# Designing an antibody against a YolD-like protein

The target was a YolD-like protein from Brevibacillus, possibly a single domain of it.

Target sequence: MAKKIDDLFGSMRMILPEYKAEIQRMSADRDLEPRPNVDEADFDEACFRIYDSTQYDYAITVKWFREMRRGLGVFETDWGVVKEIDAVRKRFKLVSDWDAKWIRIEDVVSVTK

Starting antibody Fv: VH: QVQLVQSGAEVKKPGSSVKVSCKASGGTINDTRVSWVRQAPGQGLEWMGWIFAIIGLANYAQKFQGRVIITADESSNTAYMELNSLKSEDTAVYYCAKAEYENVLVNGKLEYLTDSIWGQGTMVTVSS VL: DIVLTQTPLSLPVSLGDQASISCRSSQSHVDYYGNYRFHWYLQKPGQSPKLLIYKASNRASGVPDRFSGSGSGTDFTLKISRVEAEDLGVYFCSQIDESYQTTFGAGTKLELK

Folding the sequences together gives this model.
């Protein structure tokens, strides 16, 4: 018998955001990695695969670097179909049944099927 | 072999714009990045930016951000560089250069060669 | 931003001499395969630049074996074992950063004494 409680977190609302931000900052500092220097050919191949996803509507797995401090960040991975490329803002929209997000093209590390 | 042929020399007045073309033959313009590099008389090479036409992505040197527009037209197999608000110090030869994959016999693997194929250059003179 | 310092700016030689050109970078850019994003070009009088050496030490197709590139970290050298007349011109080093921005050195003019 699973129980849920949203009210407990609601009653802590006025102090929880401050503690949450503090905990996230401390955790992020401990796990941060330097920005990877992606090979030029690998970057170009990733761009081809992003483009192909828009043309053929097949899903891809994207690994990218999310910068959190200057030159330091975390690697993210997600799966979906590329629905839009915004060349002006240098980003693409990765979409699945449950999520949609914009990813900067220059942050991409690899793209696999 | 891929060859790049650029448009002819131009004479421009300060404050105007120039658009230089770079047409590929023996290959396509969109399968690797195309860079634009200029050289003022008696000076060295200065990188301006590139375009990766397949996704429409352009990248510009900070010095030219806001003045340069690099584009490509896949149907004509041609890249373009447009430089706005011309000044006398923009007098230079403008080159396009293309990255290409080349077969390296040692292991049969294709190597990515940044800016390995160059156009003949286009002289742009900015004078009153 | 990368600063590339070539030395010397002018290198007078006699045909048959060994020649050595240095290029020092303010930054090291190595991809995650261990390749330097560092290249050498030759511009002969009245011609467009031509790629000679890619990834610090690899000769481009058609480049004679009298040309060799070496170096690591921030210090790179181009050597010509026996200078021939067709080798005269201006030599440029170049480097590409992790944002795919290119910088060229100021050039070294190889000329007859």
């Amino acid at each position: 018998m699973a129980k849920k409680i949203d009210d407990l977190f609601g009653s802590m609302r006025m102090i929880l955001p401050e503690y949450k931000a503090e905990i996230q900052r401390m955790s992020a500092d401990r796990d941060l990695e330097p920005r990877p220097n992606v090979d030029e050919a690998d970057f170009d191949e990733a761009c081809f695969r992003i483009y192909d996803s828009t043309q053929y509507d097949y899903a891809i797995t994207v690994k990218w670097f999310r910068e959190m401090r200057r030159g330091l960040g975390v690697f993210e991975t997600d799966w979906g179909v590329v629905k839009e490329i915004d060349a002006v803002r240098k980003r693409f929209k990765l979409v699945s049944d449950w999520d949609a997000k914009w990813i900067r093209i220059e942050d991409v590390v690899s793209v696999t099927k | 072999q891929v060859q790049l042929v650029q448009s002819g020399a131009e004479v421009k007045k300060p404050g105007s714009s120039v658009k230089v073309s770079c047409k590929a033959s023996g290959g396509t313009i969109n399968d690797t990045r195309v860079s634009w590099v200029r050289q003022a008389p008696g000076q060295g090479l200065e990188w301006m930016g590139w375009i990766f036409a397949i996704i429409g992505l352009a990248n510009y040197a900070q010095k030219f951000q806001g003045r340069v527009i690099i584009t490509a037209d896949e149907s004509s197999n041609t890249a373009y560089m447009e430089l706005n608000s011309l000044k006398s110090e923009d007098t230079a030869v403008y080159y396009c250069a293309k990255a290409e994959y080349e077969n390296v016999l040692v292991n049969g693997k294709l190597e990515y060669l940044t800016d390995s194929i160059w156009g003949q250059g286009t002289m742009v003179t900015v004078s009153s | 931003d990368i600063v590339l310092t070539q030395t010397p700016l002018s290198l007078p030689v006699s045909l048959g001499d060994q020649a050595s050109i240095s290029c020092r970078s303010s930054q090291s850019h190595v991809d995650y395969y261990g390749n330097y994003r560092f290249h050498w070009y030759l511009q002969k009088p009245g011609q467009s630049p031509k790629l000679l050496i890619y990834k610090a030490s690899n000769r481009a197709s058609g480049v004679p074996d009298r040309f060799s590139g070496s170096g690591s970290g921030t210090d790179f050298t181009l050597k010509i074992s026996r200078v021939e007349a067709e080798d005269l011109g201006v030599y440029f080093c170049s480097q590409i950063d992790e944002s795919y921005q290119t910088t060229f050195g100021a050039g070294t003019k190889l000329e007859l004494k």

The site centred on the target helix from Glu40 to Tyr51, acidic at its start and more hydrophobic toward its end, with the preceding loop and nearby Ile85, Lys90 and Ile105. The heavy chain covered much of the helix, while the light chain met its start and the loop. Numbering is sequential along each chain.

All structures were predicted, and every change in binding was computed from them rather than measured. Each design was compared with the baseline, the best design up to that point.

## 1. Light-chain Y33F

This mutation was predicted to impair binding and was discarded. In CDR-L1, tyrosine had rested against target Asp39 and hydrogen-bonded to Asp42. Phenylalanine kept only the Asp39 contact, suggesting that the hydroxyl mattered.

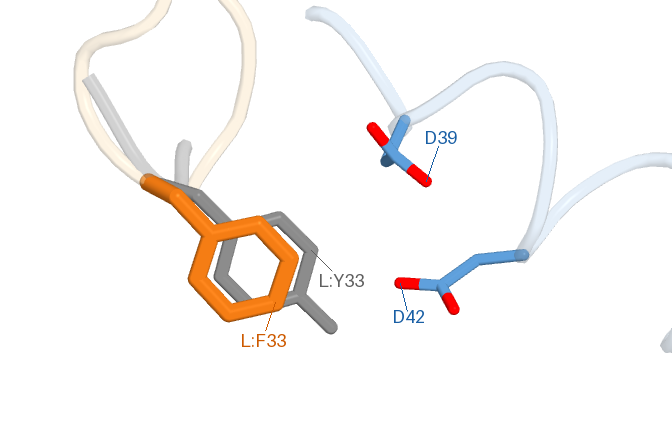
Light-chain Y33F near target Asp39 and Asp42, with the old binder laid onto the new pose (old side chain gray, new orange, target residues blue). Each close-up shows one of several predicted models, with close polar atoms joined by dashes; the text goes by what most predictions agree on, which may be fewer bonds.

## 2. Heavy-chain T114L

Leucine at this CDR-H3 position was predicted to be tolerated, leaving the baseline unchanged. Threonine's hydrogen bond to target Glu40 became a packing contact. Glu40 also switched its salt bridge from heavy-chain Arg33 to light-chain Arg37, so rearrangement may have cushioned the loss.

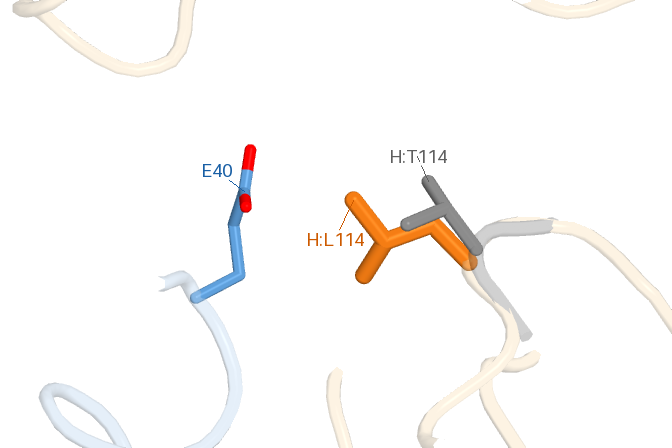
Heavy-chain T114L beside target Glu40.

## 3. Light-chain Y100G

Predicted affinity decreased sharply with Y100G, which was rejected. The CDR-L3 tyrosine had lain against target Phe43; with glycine, the antibody could not be placed reliably. Either lost packing or a more flexible loop could have been responsible.

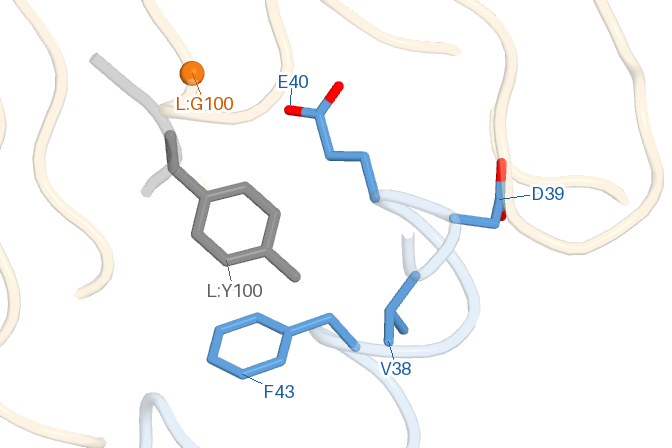
Light-chain Y100G with target Val38, Asp39, Glu40 and Phe43.

## 4. Light-chain Y100N

Asparagine at the same position left predicted affinity about level and was not adopted. It made no persistent target contact, so the ring's packing against target Phe43 appeared dispensable. Glycine's penalty therefore more plausibly came from its effect on the loop.

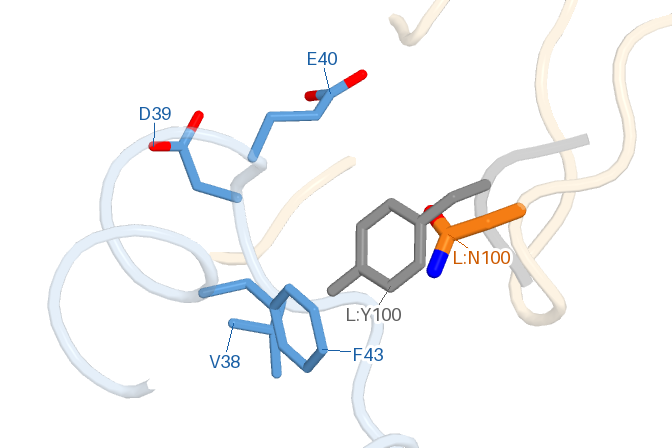
Light-chain Y100N with target Val38, Asp39, Glu40 and Phe43.

## 5. Heavy-chain G56D

G56D in CDR-H2 was predicted to be tolerated but was not kept. Aspartate packed against target Ala87, which glycine had only grazed, while heavy-chain Leu57 lost contact with target Phe43.

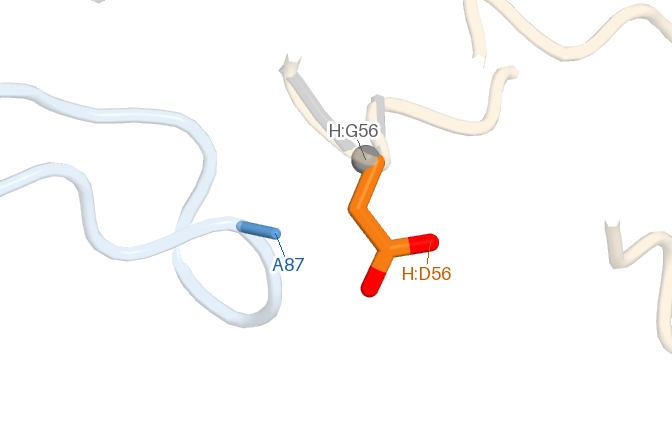
Heavy-chain G56D beside target Ala87.

## 6. Heavy-chain R33F

R33F was predicted to be severely damaging and was dropped. The CDR-H1 arginine had formed salt bridges with target Glu40 and Asp44, and no dependable complex emerged without it. A neutral ring probably could not replace a positive charge against these carboxylates.

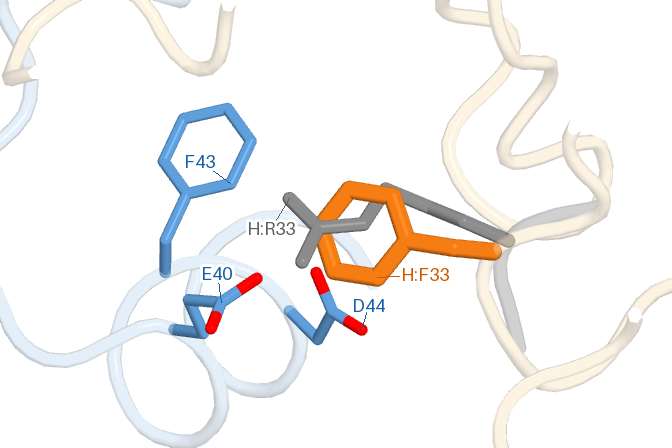
Heavy-chain R33F laid onto the earlier pose, with target Glu40, Phe43 and Asp44.

## 7. Light-chain I96V

This mutation gave a comparable predicted binder, and the baseline stood. Valine reached target Glu40 from CDR-L3 as isoleucine had, suggesting that the extra carbon added little.

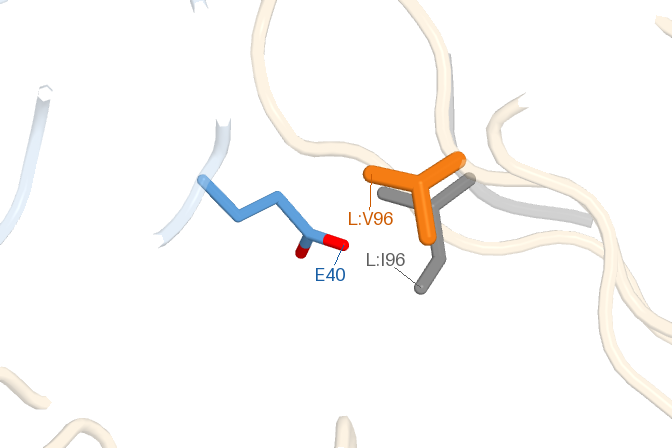
Light-chain I96V beside target Glu40.

## 8. Light-chain E98Q

Predicted affinity increased greatly with E98Q, and this design became the baseline. The CDR-L3 glutamate had scarcely reached target Arg35 and Asn37. Glutamine packed against both and gained a backbone hydrogen bond with Asn37. Removing a negative charge may have eased the loop's approach to a largely acidic site, despite the nearby target arginine.

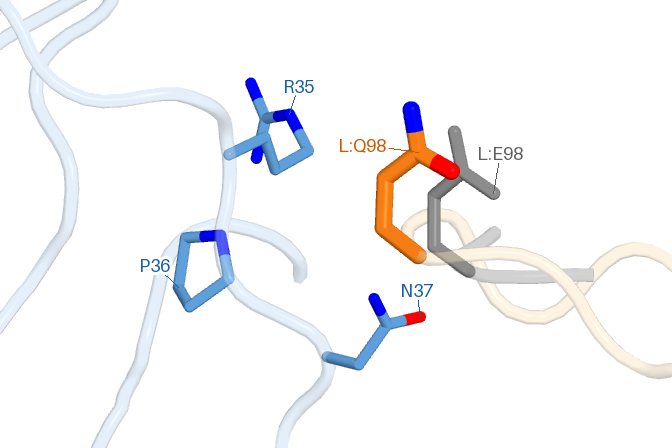
Light-chain E98Q with target Arg35, Pro36 and Asn37.

## 9. Heavy-chain L57I with light-chain D31F/I96F

The combination was a poorer predicted binder and was set aside. Heavy-chain Ile57 retained target Lys90 and Ile105 but exchanged Phe43 and Glu106 for Ile85 and Ala87, while heavy-chain Ala58 lost its backbone hydrogen bond to Lys90. Light-chain Phe31 gave up aspartate's contact with target Asp39, whereas light-chain Phe96 met target Glu40 more fully. No single mutation could be blamed.

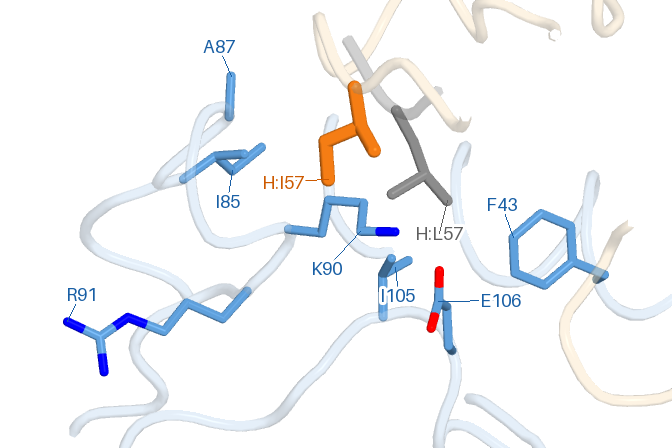
Heavy-chain L57I with target Phe43, Ile85, Ala87, Lys90, Ile105 and Glu106.

## 10. Heavy-chain I54G

I54G was predicted to be advantageous and joined the baseline. The CDR-H2 isoleucine had packed against target Phe48 and Tyr51, whereas glycine only brushed Tyr51. However, heavy-chain framework residue Glu74 gained a hydrogen bond to Tyr51, and heavy-chain Arg33 and Trp50 replaced Leu57 against target Phe43. Removing bulk may have let the surrounding residues settle more favorably.

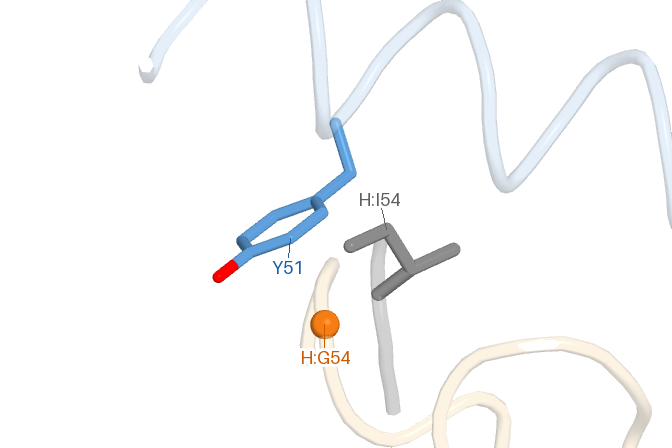
Heavy-chain I54G near target Tyr51, with the old binder laid onto the new pose.

## 11. Heavy-chain G54D

Aspartate here was predicted to impair binding severely, so glycine stayed. The faint contact with target Tyr51 disappeared, aspartate found no lasting partner, and the antibody adopted a different pose. A charged side chain was probably ill suited to this aromatic patch.

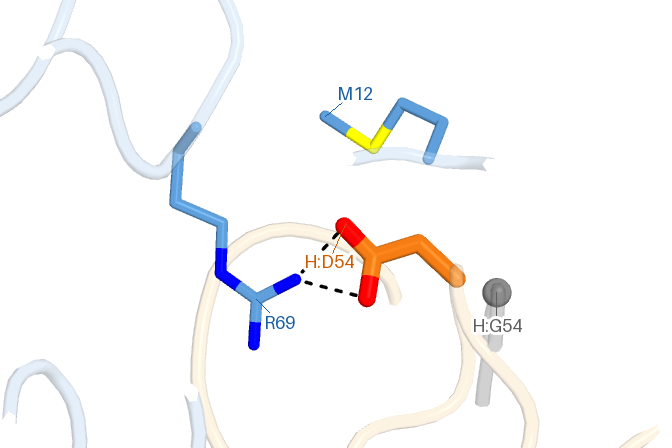
Heavy-chain G54D with target Met12 and Arg69, the old binder laid onto the new pose.

## 12. Heavy-chain G56D

On the updated baseline, G56D was again predicted to be tolerated and was not retained. As before, closer contact with target Ala87 brought no evident benefit.

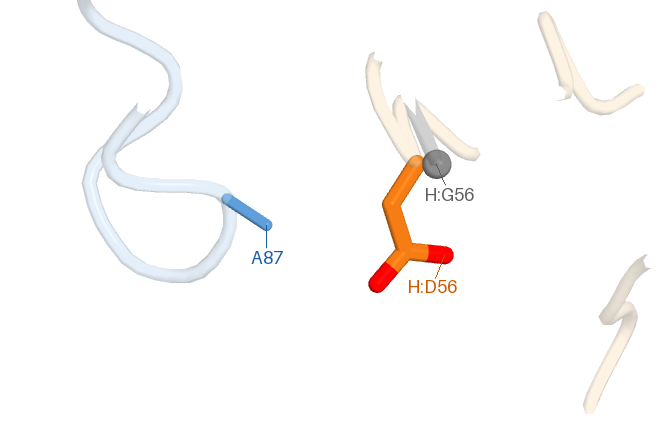
Heavy-chain G56D next to target Ala87.

## 13. Heavy-chain D31R/I55L with light-chain T102R

Together these mutations were predicted to improve binding, and all were carried forward. Heavy-chain Asp31 had hardly touched target Asp44; arginine formed a salt bridge with target Glu45 and packed against Phe48, although it lay near the positive Arg49. Heavy-chain Leu55 preserved isoleucine's contacts with target Cys47, Tyr51 and Ile85. Light-chain Arg102 just reached target Glu40, where threonine had lacked a stable contact. Added positive charge plausibly suited the acidic helix, but no mutation was tested alone.

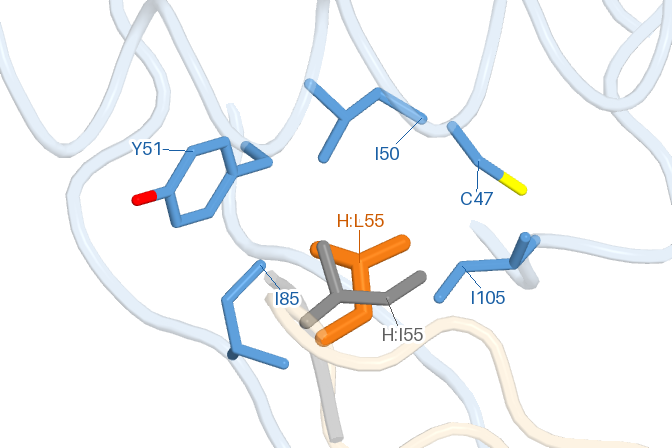
Heavy-chain I55L with target Cys47, Ile50, Tyr51, Ile85 and Ile105.

## 14. Light-chain Y32R

Predicted affinity hardly moved with Y32R, and tyrosine stayed. Arginine preserved the hydrogen bonds to the target backbone at Asn37 and Val109, lost packing against Pro36, and replaced a hydrogen bond to Asp42 with a salt bridge. Either long, polar-tipped side chain apparently served.

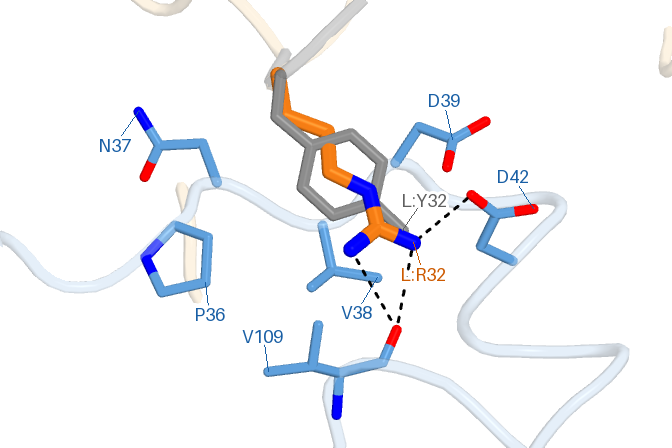
Light-chain Y32R with target Pro36, Asn37, Val38, Asp42 and Val109.

## 15. Light-chain D31Y

D31Y was predicted to be damaging and was rejected. Aspartate had packed against target Asp39 despite their like charges, while tyrosine merely skimmed Asn37. Neighboring light-chain Tyr32 lost its backbone hydrogen bond with target Asn37 and its packing against Val38. The aspartate may therefore have helped position CDR-L1.

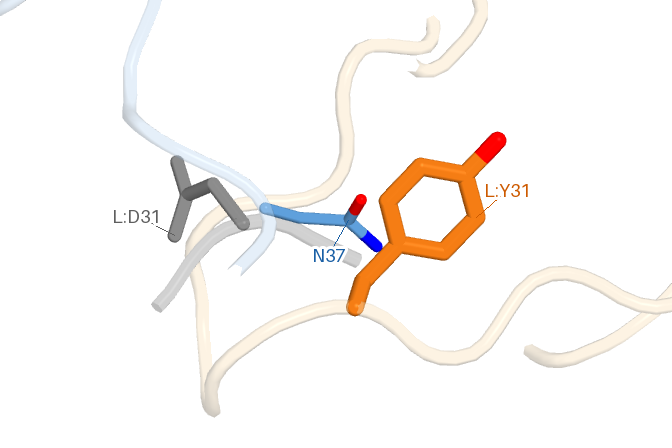
Light-chain D31Y near target Asn37, with the old binder laid onto the new pose.

## 16. Heavy-chain N30E/L57Y with light-chain D31E

This design was a far poorer predicted binder and was discarded. Heavy-chain Glu30 kept asparagine's contacts with target Tyr51, and heavy-chain Tyr57 added target Phe43 to Lys90 and Ile105. However, light-chain Glu31 lost contact with target Asp39, and heavy-chain Arg31 moved its salt bridge from target Glu45 to Asp52. The contacts did not clearly explain so large a decline or single out a mutation.

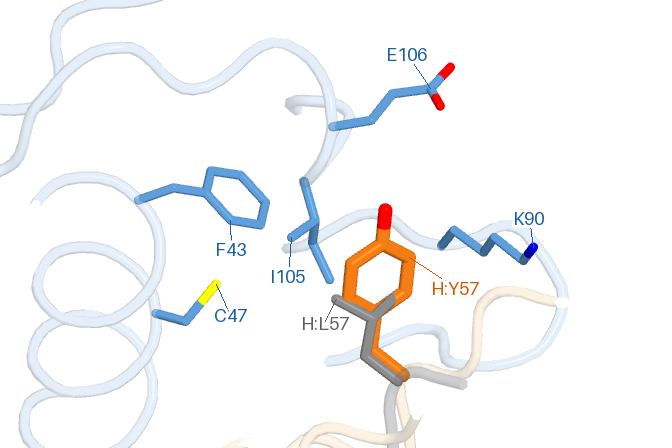
Heavy-chain L57Y with target Phe43, Cys47, Lys90, Ile105 and Glu106.

## 17. Heavy-chain R31Q/G54E/Y112V

Predicted affinity decreased with these mutations, and the baseline held. Heavy-chain Gln31 still met target Phe48 but lacked the Glu45 salt bridge. Heavy-chain Glu54 packed against target Phe48 and Tyr51, while heavy-chain Asn30 and Glu74 lost their hydrogen bonds to Tyr51. Heavy-chain Val112 retained only target Ala41, giving up Glu40 and Asp44. Any of these losses could have contributed.

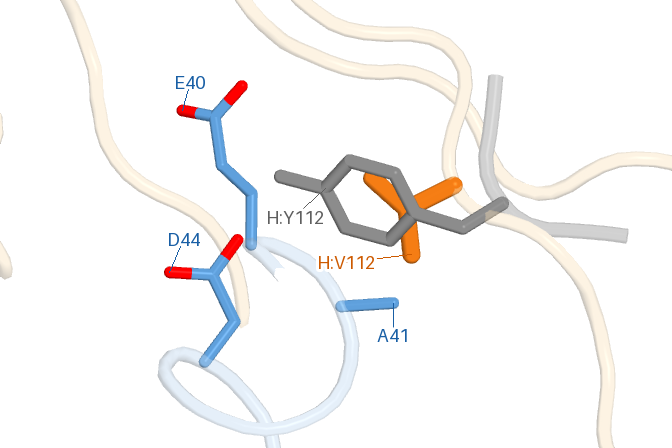
Heavy-chain Y112V with target Glu40, Ala41 and Asp44.

## The final design and what the target wants

Design 13 was the best overall, a far better predicted binder than the start, with a confidently modelled interface. It carried heavy-chain D31R/I54G/I55L and light-chain E98Q/T102R.

Final sequences: VH: QVQLVQSGAEVKKPGSSVKVSCKASGGTINRTRVSWVRQAPGQGLEWMGWIFAGLGLANYAQKFQGRVIITADESSNTAYMELNSLKSEDTAVYYCAKAEYENVLVNGKLEYLTDSIWGQGTMVTVSS VL: DIVLTQTPLSLPVSLGDQASISCRSSQSHVDYYGNYRFHWYLQKPGQSPKLLIYKASNRASGVPDRFSGSGSGTDFTLKISRVEAEDLGVYFCSQIDQSYQRTFGAGTKLELK

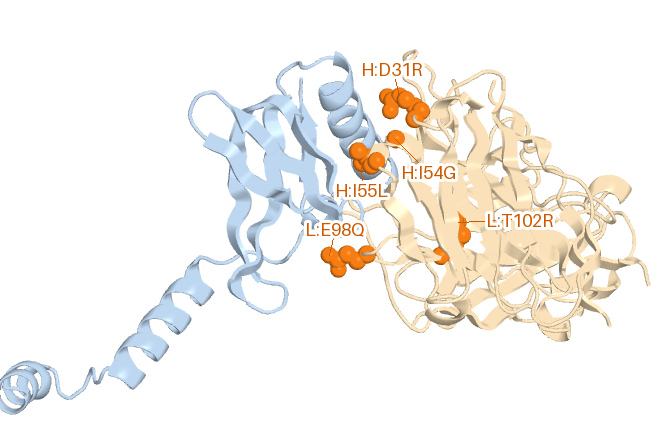
The final complex, with the target pale blue, the binder pale orange and side chains differing from the start as orange spheres.

Along the acidic helix, the predictions favored positive and hydrogen-bonding side chains, above all heavy-chain Arg33 against target Glu40 and Asp44. Heavy-chain Arg31 and Tyr112 fitted this pattern, though neither was tested alone. Toward the hydrophobic end, heavy-chain Phe52, Leu55 and Leu57 supplied nonpolar packing, and glycine was preferred at heavy-chain position 54.

At the target loop, the predictions favored light-chain Asp31, tyrosine or arginine at light-chain position 32, the hydroxyl of light-chain Tyr33, and neutral light-chain Gln98. They argued against phenylalanine at heavy-chain position 33, aspartate at heavy-chain position 54, glycine at light-chain position 100, and replacing light-chain Asp31 merely because it sat near a like charge.